Biochemist: The starting design is a 67-residue minibinder against a transposase IS200-like domain-containing protein from Pirellulaceae.

Starting design: MKEEIKKELREVIEEVKKTGEPQKIKIESLSENAEALSEVFDENKGLRLRAEKDPKTKILTIELVKR

Target: MVRLARSEVFDPHEVVIAHLYNRTCRRCFLMGNDQVSGKNFDHRKIWIEKYLQQFAEFFSLDLLAFSILDNHLHLILRSRPDLVATWSDREVARRWLMLCPHRRKSDGSPLPPSEPELKSIAGCPIKCQEIRERLSSFSWWMRLLCQRVAMRAQRG

This is the structural model for those sequences.
């Protein structure tokens, strides 16, 4: 569960530090001596760390600290609406498409966005502004992270 | 207590800067030290610092992150 609800902050354009906890999906965060599978899933820590690194590269949020527990994830994030405000519409589109790619390599990693994909976002001021706000959003970080962890856990 | 942990964190970060290698410090709780950690990291905005806490050993490892 995200400890801070985005709707309760005074100004989404302020730099904010949030301490976030996540127990949202039992399968996503059951690690170590997992009762469901009967196997040691310490490998889940490794790929959760990879997702955190990927997210920290493209979101306009600073990943300051984290602790991965058997059934919890603790994060300290700092929002950076100040940074995302300096990015061009094209850079905003690129970062979003790296987080949510339309096309992936065979290993699952994102392919660089094509010019049509970039223009679809950067050429639409309303869509681009919406995505700019997403890139500095704690709730979008947590929503995508939980989605990725849940999908990875289903594949085993 | 808050000022003591910040002093220790600054010393650890100076060692990270000097060596380029991860450095370690023991902390009881990430949540109780979150404000101190963020303040000290903010003093070093030119660096991309990141910390990971091991919940079993209570060791916080601080390192520089590649750009």
């Amino acid at each position: 569960m995200v400890r801070l609800a985005r709707s309760e902050v005074f100004d989404p354009h302020e730099v904010v530090i949030a301490h976030l906890y996540n127990r949202t999906c039992r399968r996503c965060f059951l690690m170590g001596n997992d009762q469901v599978s009967g196997k040691n899933f310490d490998h889940r820590k490794i790929w959760i760390e990879k997702y955190l690194q990927q997210f920290a590269e493209f979101f306009s949020l600073d990943l300051l600290a984290f602790s991965i527990l058997d059934n919890h994830l603790h994060l300290i994030l700092r929002s950076r609406p100040d940074l995302v405000a300096t990015w061009s519409d094209r850079e905003v589109a690129r970062r979003w498409l790296m987080l949510c790619p339309h096309r992936r390599k065979s290993d699952g990693s994102p392919l660089p966005p094509s010019e049509p994909e970039l223009k679809s976002i950067a050429g639409c001021p309303i869509k681009c502004q919406e995505i700019r706000e997403r890139l500095s959003s704690f709730s979008w970080w947590m929503r995508l992270l939980c989605q990725r962890v849940a999908m990875r856990a289903q594949r085993g | 207590m808050k000022e003591e942990i910040k002093k220790e964190l600054r010393e650890v970060i100076e060692e990270v800067k000097k060596t380029g290698e991860p450095q370690k410090i023991k902390i009881e709780s990430l949540s109780e030290n979150a404000e101190a950690l963020s303040e000290v990291f903010d003093e070093n905005k030119g660096l991309r610092l990141r910390a990971e806490k091991d919940p079993k050993t209570k060791i916080l490892t601080i390192e520089l992150v590649k750009r």

How does it sit?

Structural biologist: The binder's second strand pairs with the target strand around Phe66. Binder Leu30 and helix 2 cover target Ile17, His19, Leu64, Ala65 and Ile76, while binder Asp42 forms a salt bridge with target Arg78. Structures and outcomes alike are computed rather than measured, each effect coming from a comparison of modelled interfaces.

Biochemist: Take p.Ala51Lys. This strand alanine rests on target Ala65 and makes backbone hydrogen bonds to target Leu64 and Phe66.

Structural biologist: The predicted effect is strongly negative, with no reliable placement of the binder. Perhaps a long, positively charged side chain disturbs the strand pairing.

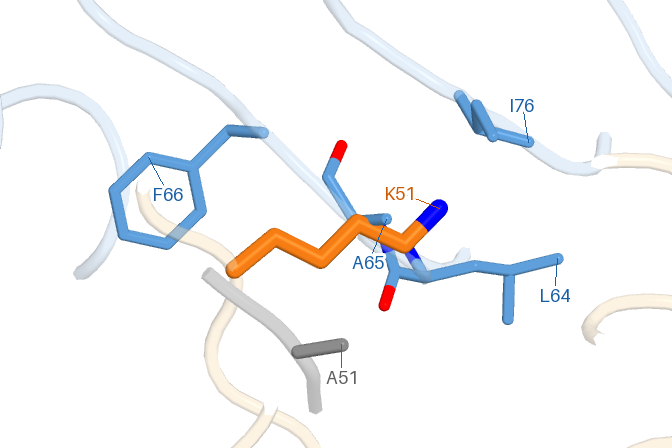
Binder p.Ala51Lys beside target Leu64, Ala65 and Phe66, with the old side chain gray, the new orange and target residues blue. Throughout, dashed lines are the polar contacts of just the one model drawn; some don't hold up in repeat predictions, and the text doesn't count them.

Biochemist: And p.Leu30Trp, where the loop leucine lies against target Ala65, Phe66 and Ile76?

Structural biologist: Again the predicted effect is strongly negative, leaving the pose uncertain. The rigid indole may be too bulky for this patch.

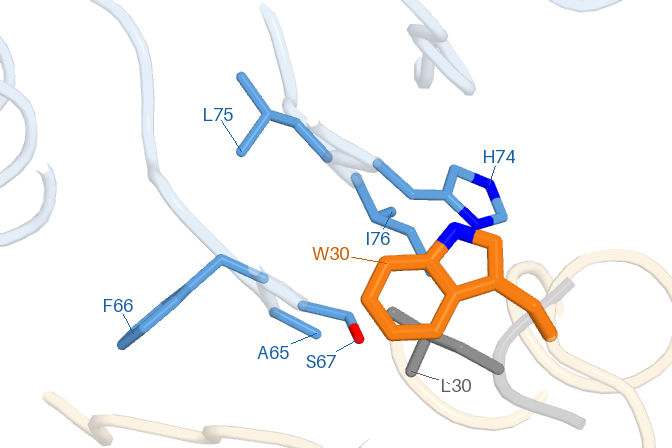
Binder p.Leu30Trp near target Ala65, Phe66 and Ile76.

Biochemist: What about p.Lys53His? The lysine hydrogen-bonds through its backbone to target Phe66 and Ser67.

Structural biologist: The predicted effect is neutral. Histidine keeps both bonds, presumably because neither needs the side chain.

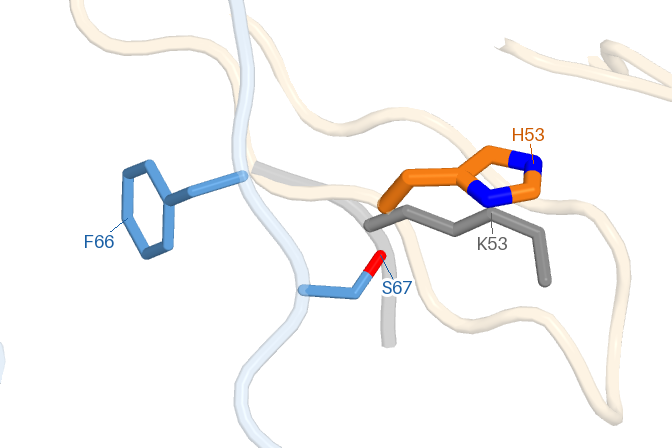
Binder p.Lys53His beside target Phe66 and Ser67.

Biochemist: How does p.Leu49Tyr fare? This strand leucine only grazes target Leu63.

Structural biologist: Its predicted effect is sharply negative, and no convincing complex emerges. So slight a contact doesn't explain that; the leucine might support the binder's own fold.

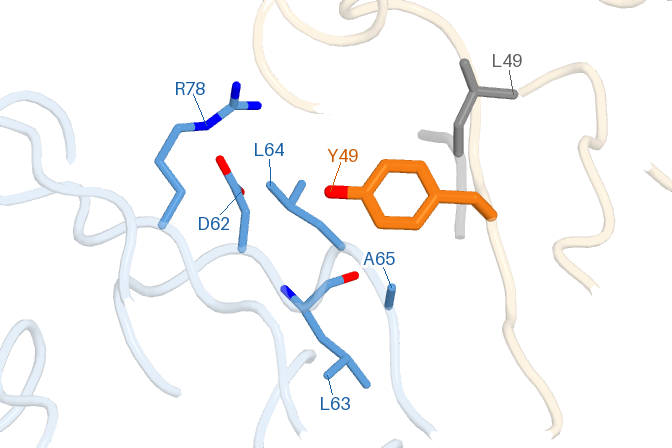
Binder p.Leu49Tyr near target Leu63 and Leu64.

Biochemist: Consider p.Leu30Met, p.Ala34Met, p.Arg50Lys and p.Ala51Ile together. The old residues cover target Ala65, Phe66 and Ile76, with binder Arg50 also reaching target Leu63.

Structural biologist: The predicted effect is heavily negative, with no dependable pose. Several side chains grow along one face, so crowding is plausible, but none can be singled out. The starting design stays.

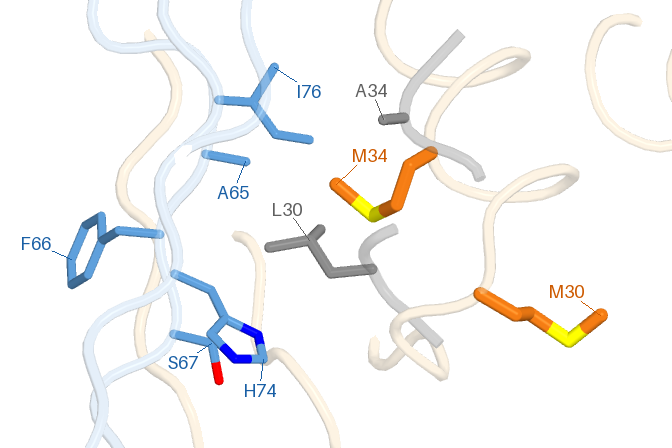
Binder p.Leu30Met and p.Ala34Met near target Ala65, Phe66 and Ile76.

Biochemist: What of p.Ala34Asp alone? That helix alanine touches target Ile76.

Structural biologist: The predicted effect is positive, making this the best design so far. Asp34 lies against target His19, with a backbone hydrogen bond to it. Binder Leu30 trades target Ile76 for Ser67 and His74, and binder Ser31 gains target Tyr21. This resettling seems to outweigh losing the salt bridge to target Arg78.

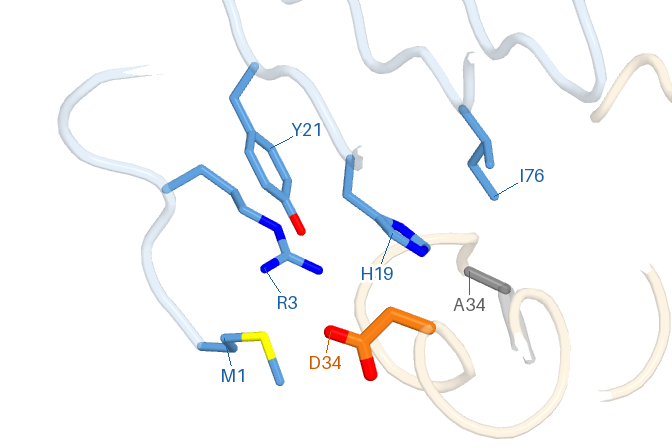
Binder p.Ala34Asp near target His19, Tyr21 and Ile76.

Biochemist: On that background come p.Leu30Phe, p.Asp34Ser, p.Ser38Leu and p.Arg50His. Binder Leu30 contacts target Ala65 through Ser67 and His74, binder Asp34 and Ser38 bond to target His19, and binder Arg50 lies on target Leu63 and Phe66.

Structural biologist: Here the predicted effect is negative. The binder docks differently: Phe30 spreads to target Ile17 and Ile76, Ser34 and Leu38 meet target His74, and His50 moves to target Asp11 and His13. The new contacts apparently don't compensate for leaving the old arrangement.

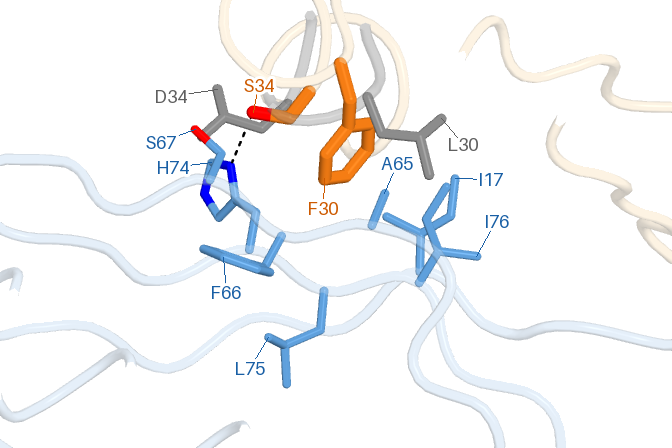
Binder p.Leu30Phe and p.Asp34Ser near target Ile17, Phe66, His74 and Ile76.

Biochemist: Now p.Asp34Ala, p.Leu37Phe, p.Glu52Asn and p.Lys53Tyr. Binder Asp34 touches target His19, binder Leu37 touches target Ile76, and binder Glu52 and Lys53 run along target Phe66.

Structural biologist: This mutant has a strongly negative predicted effect and no trustworthy pose. Phe37 might crowd target Ile76, though nothing isolates it.

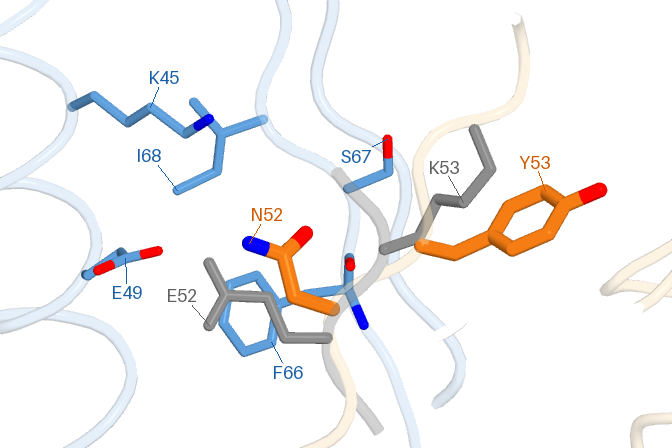
Binder p.Lys53Tyr and p.Glu52Asn near target Glu49, Phe66 and Ser67.

Biochemist: What about p.Leu30Met, p.Asp34Ala, p.Arg50Phe and p.Glu63Tyr? Binder Leu30, Asp34 and Arg50 sit as before, and Glu63, in strand 3, has no lasting target contact.

Structural biologist: The predicted effect is positive, and this becomes the best design so far. In a shifted pose, Phe50 nestles among target Leu52, Gln53, Ala56, Leu63 and Phe66, and Tyr63 hydrogen-bonds to target Glu49. Met30 adds target Ile76, Ala34 makes only light contact, and the salt bridge to target Arg78 returns. An aromatic ring plausibly suits that largely nonpolar groove between helix and strand, but the replacements share the credit.

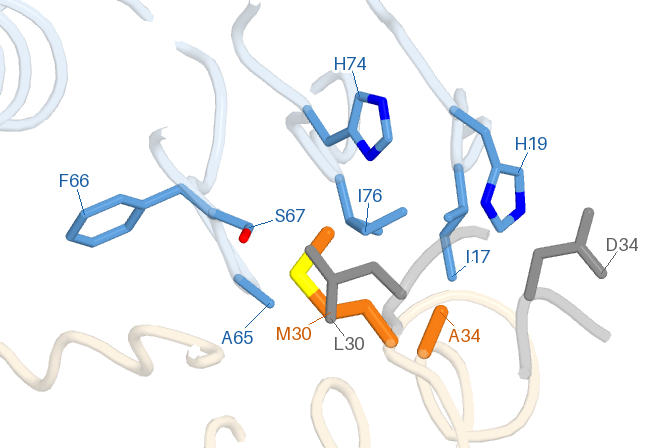
Binder p.Leu30Met and p.Asp34Ala near target His19, Phe66, His74 and Ile76.

Biochemist: From there, take p.Ser38Thr, p.Arg48Leu, p.Phe50Lys and p.Glu52Arg. Binder Ser38 touches target Leu64, binder Arg48 brushes the target helix, and binder Phe50 fills the groove. Binder Glu52 lies on target Phe66, between target Lys45 and Glu49.

Structural biologist: A large negative effect is predicted. The pose shifts, with Thr38 on target Ile17 and Leu48 on target Asp62. Arg52 forms a salt bridge with target Glu49, but Lys50 hardly reaches target Leu63 and Leu64. Emptying the groove probably costs more than the bridge provides.

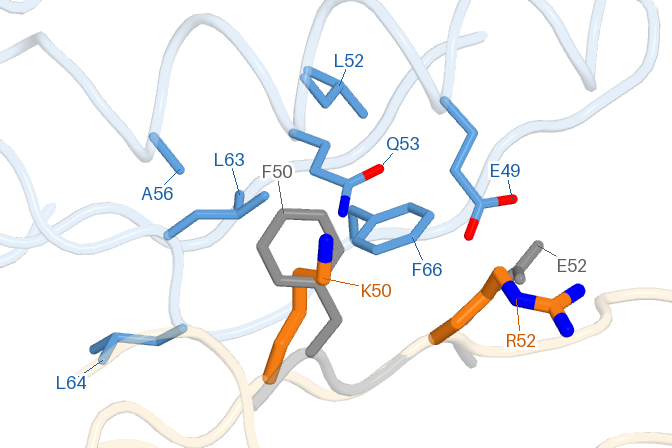
Binder p.Phe50Lys and p.Glu52Arg near target Glu49, Leu52, Leu63 and Phe66.

Biochemist: And p.Lys45Pro, p.Ala51Leu, p.Glu52Asn and p.Lys53Tyr? The binder's loop Lys45 has no regular contact, while the others line target Ala65 through Ser67. Binder Glu52 pairs with target Lys45 but also faces the like charge of target Glu49.

Structural biologist: With a positive predicted effect, this is the new best design so far. Leu51 and Tyr53 preserve the backbone bonds, and Pro45 stays clear of the target. Asn52 keeps target Phe66, shedding both the salt bridge and the repulsion. Binder Arg48 gains a salt bridge with target Glu57, and binder Ser38 a backbone bond to target Arg78. Better charge matching may contribute, although no replacement is isolated.

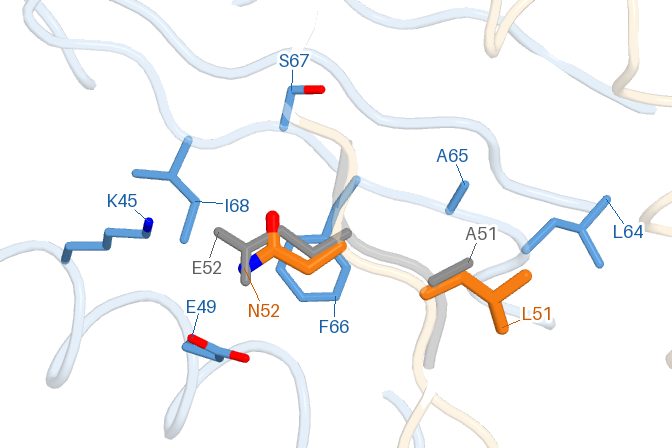
Binder p.Glu52Asn and p.Ala51Leu near target Lys45, Glu49, Ala65 and Phe66.

Biochemist: Next are p.Met30Leu, p.Ser38Val, p.Arg48Tyr and p.Asn52Ile. Binder Met30 and Asn52 touch target Phe66, binder Ser38 bonds to target Arg78, and binder Arg48 holds target Gln53 and Glu57.

Structural biologist: The predicted effect is severely negative, and the binder finds no clear position. Tyrosine cannot keep the salt bridge to target Glu57, which may be part of the reason.

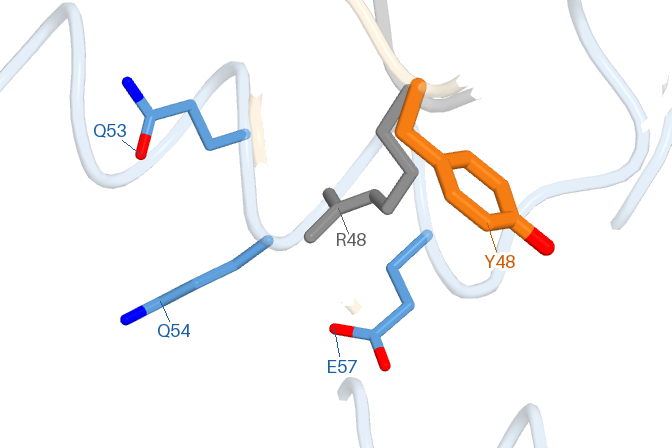
Binder p.Arg48Tyr near target Gln53 and Glu57.

Biochemist: What does p.Leu51Asp do? The leucine rests on target Ala65 and pairs with the backbone of target Phe66.

Structural biologist: Its predicted effect is negligible. Aspartate keeps both contacts, although binder Ser38 loses its bond to target Arg78. Leucine's hydrophobicity therefore seems dispensable, and the earlier lysine result may reflect length, positive charge or the different background.

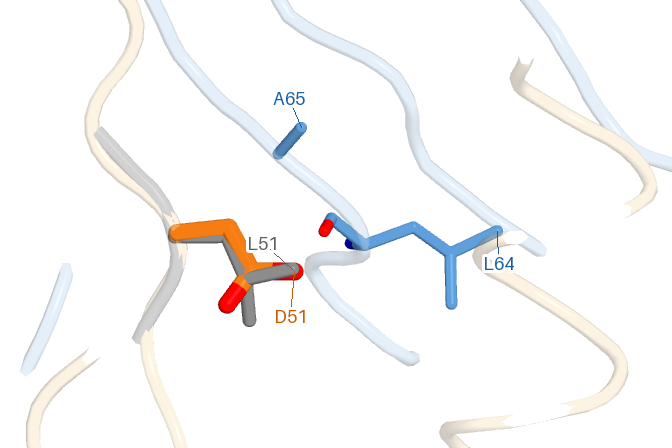
Binder p.Leu51Asp beside target Leu64 and Ala65.

Biochemist: And p.Phe41Lys, where the helix phenylalanine leans on target Leu64?

Structural biologist: The predicted effect is neutral. Lysine still touches target Leu64, probably through its hydrocarbon stem. Nearby, some packing is gained and some hydrogen bonding lost.

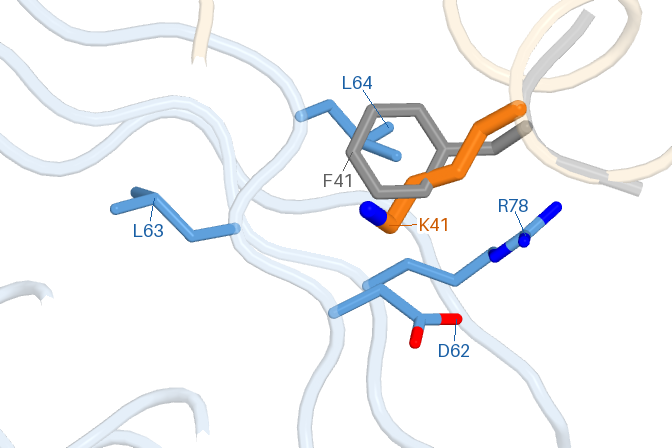
Binder p.Phe41Lys near target Asp62, Leu64 and Arg78.

Biochemist: How about p.Ser31Arg? This loop serine only skims target His19, Tyr21 and Ile76.

Structural biologist: Essentially no effect is predicted. Arginine settles against target His19, apparently adding little.

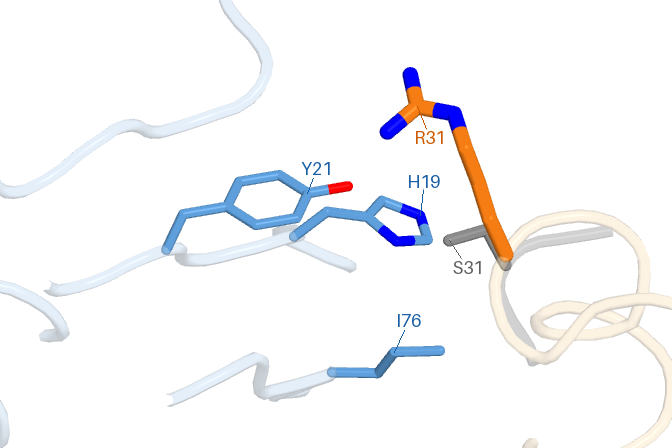
Binder p.Ser31Arg near target His19, Tyr21 and Ile76.

Biochemist: What if p.Phe41Arg replaces that ring on target Leu64?

Structural biologist: The predicted effect is again neutral. Arginine reaches target Asp62 and hydrogen-bonds to the backbone of target Leu63, while binder Arg48 loses its salt bridge. Gains and losses seem to cancel, so the best design so far stands.

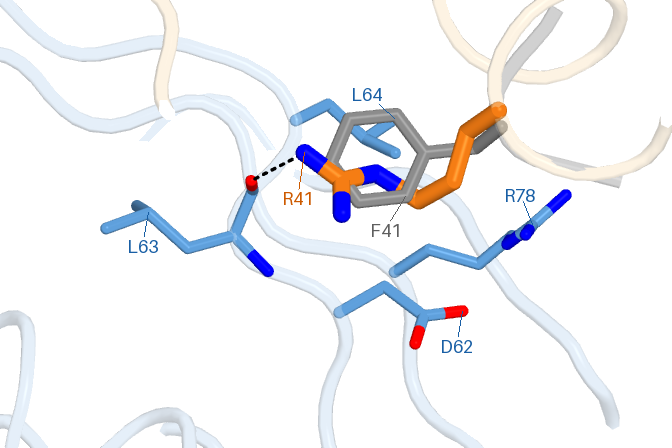
Binder p.Phe41Arg near target Asp62, Leu63 and Leu64.

Biochemist: Consider p.Met30Glu, p.Phe41Ile, p.Arg48His and p.Tyr53Asp. Binder Met30 covers the patch around target Ile76, binder Phe41 and Arg48 meet target Leu64 and Glu57 respectively, and binder Tyr53 bonds to target Phe66 and Ser67.

Structural biologist: The predicted effect is strongly negative. The pose shifts, Glu30 and Ile41 lose steady contact, and Asp53 scarcely reaches target Phe66. His48 moves to target Ala56, Asp62 and Leu63, and the salt bridge to target Arg78 disappears. Putting a charge on the nonpolar patch is one plausible cause.

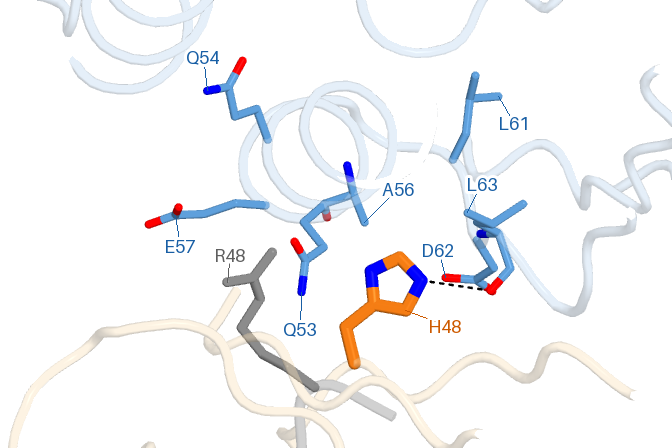
Binder p.Arg48His near target Ala56, Glu57, Asp62 and Leu63.

Biochemist: Which design is best overall?

Structural biologist: The one carrying p.Leu30Met, p.Lys45Pro, p.Arg50Phe, p.Ala51Leu, p.Glu52Asn, p.Lys53Tyr and p.Glu63Tyr. Its predicted interface is confident and far better than the starting one.

Final design: MKEEIKKELREVIEEVKKTGEPQKIKIESMSENAEALSEVFDENPGLRLFLNYDPKTKILTIYLVKR

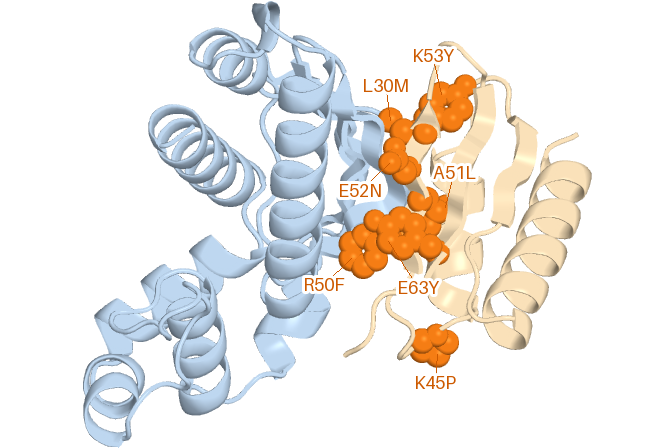
The final complex, with the target pale blue, the binder pale orange and side chains that differ from the start as orange spheres.

Biochemist: So what does this target want?

Structural biologist: The predictions favor a binder strand whose positions 51 and 53 pair with the backbone at target Phe66, with some freedom in their side chains. Around it, they favor a flexible nonpolar residue at binder 30 over target Ala65 and Ile76, a small one at 34, and an aromatic ring at 50 in the groove beside target Leu63. At the edges, the preferred design has Asp42 facing target Arg78, Arg48 facing target Glu57, neutral Asn52, and Tyr63 bonding to target Glu49 and Gln53. Most of these preferences are inferred from combined replacements.

Binder positions 31 and 41 appear tolerant. The predictions argue against tryptophan at 30, tyrosine at 49 and lysine at 51, and, less certainly, against a charge at 30 or giving up the ring at 50.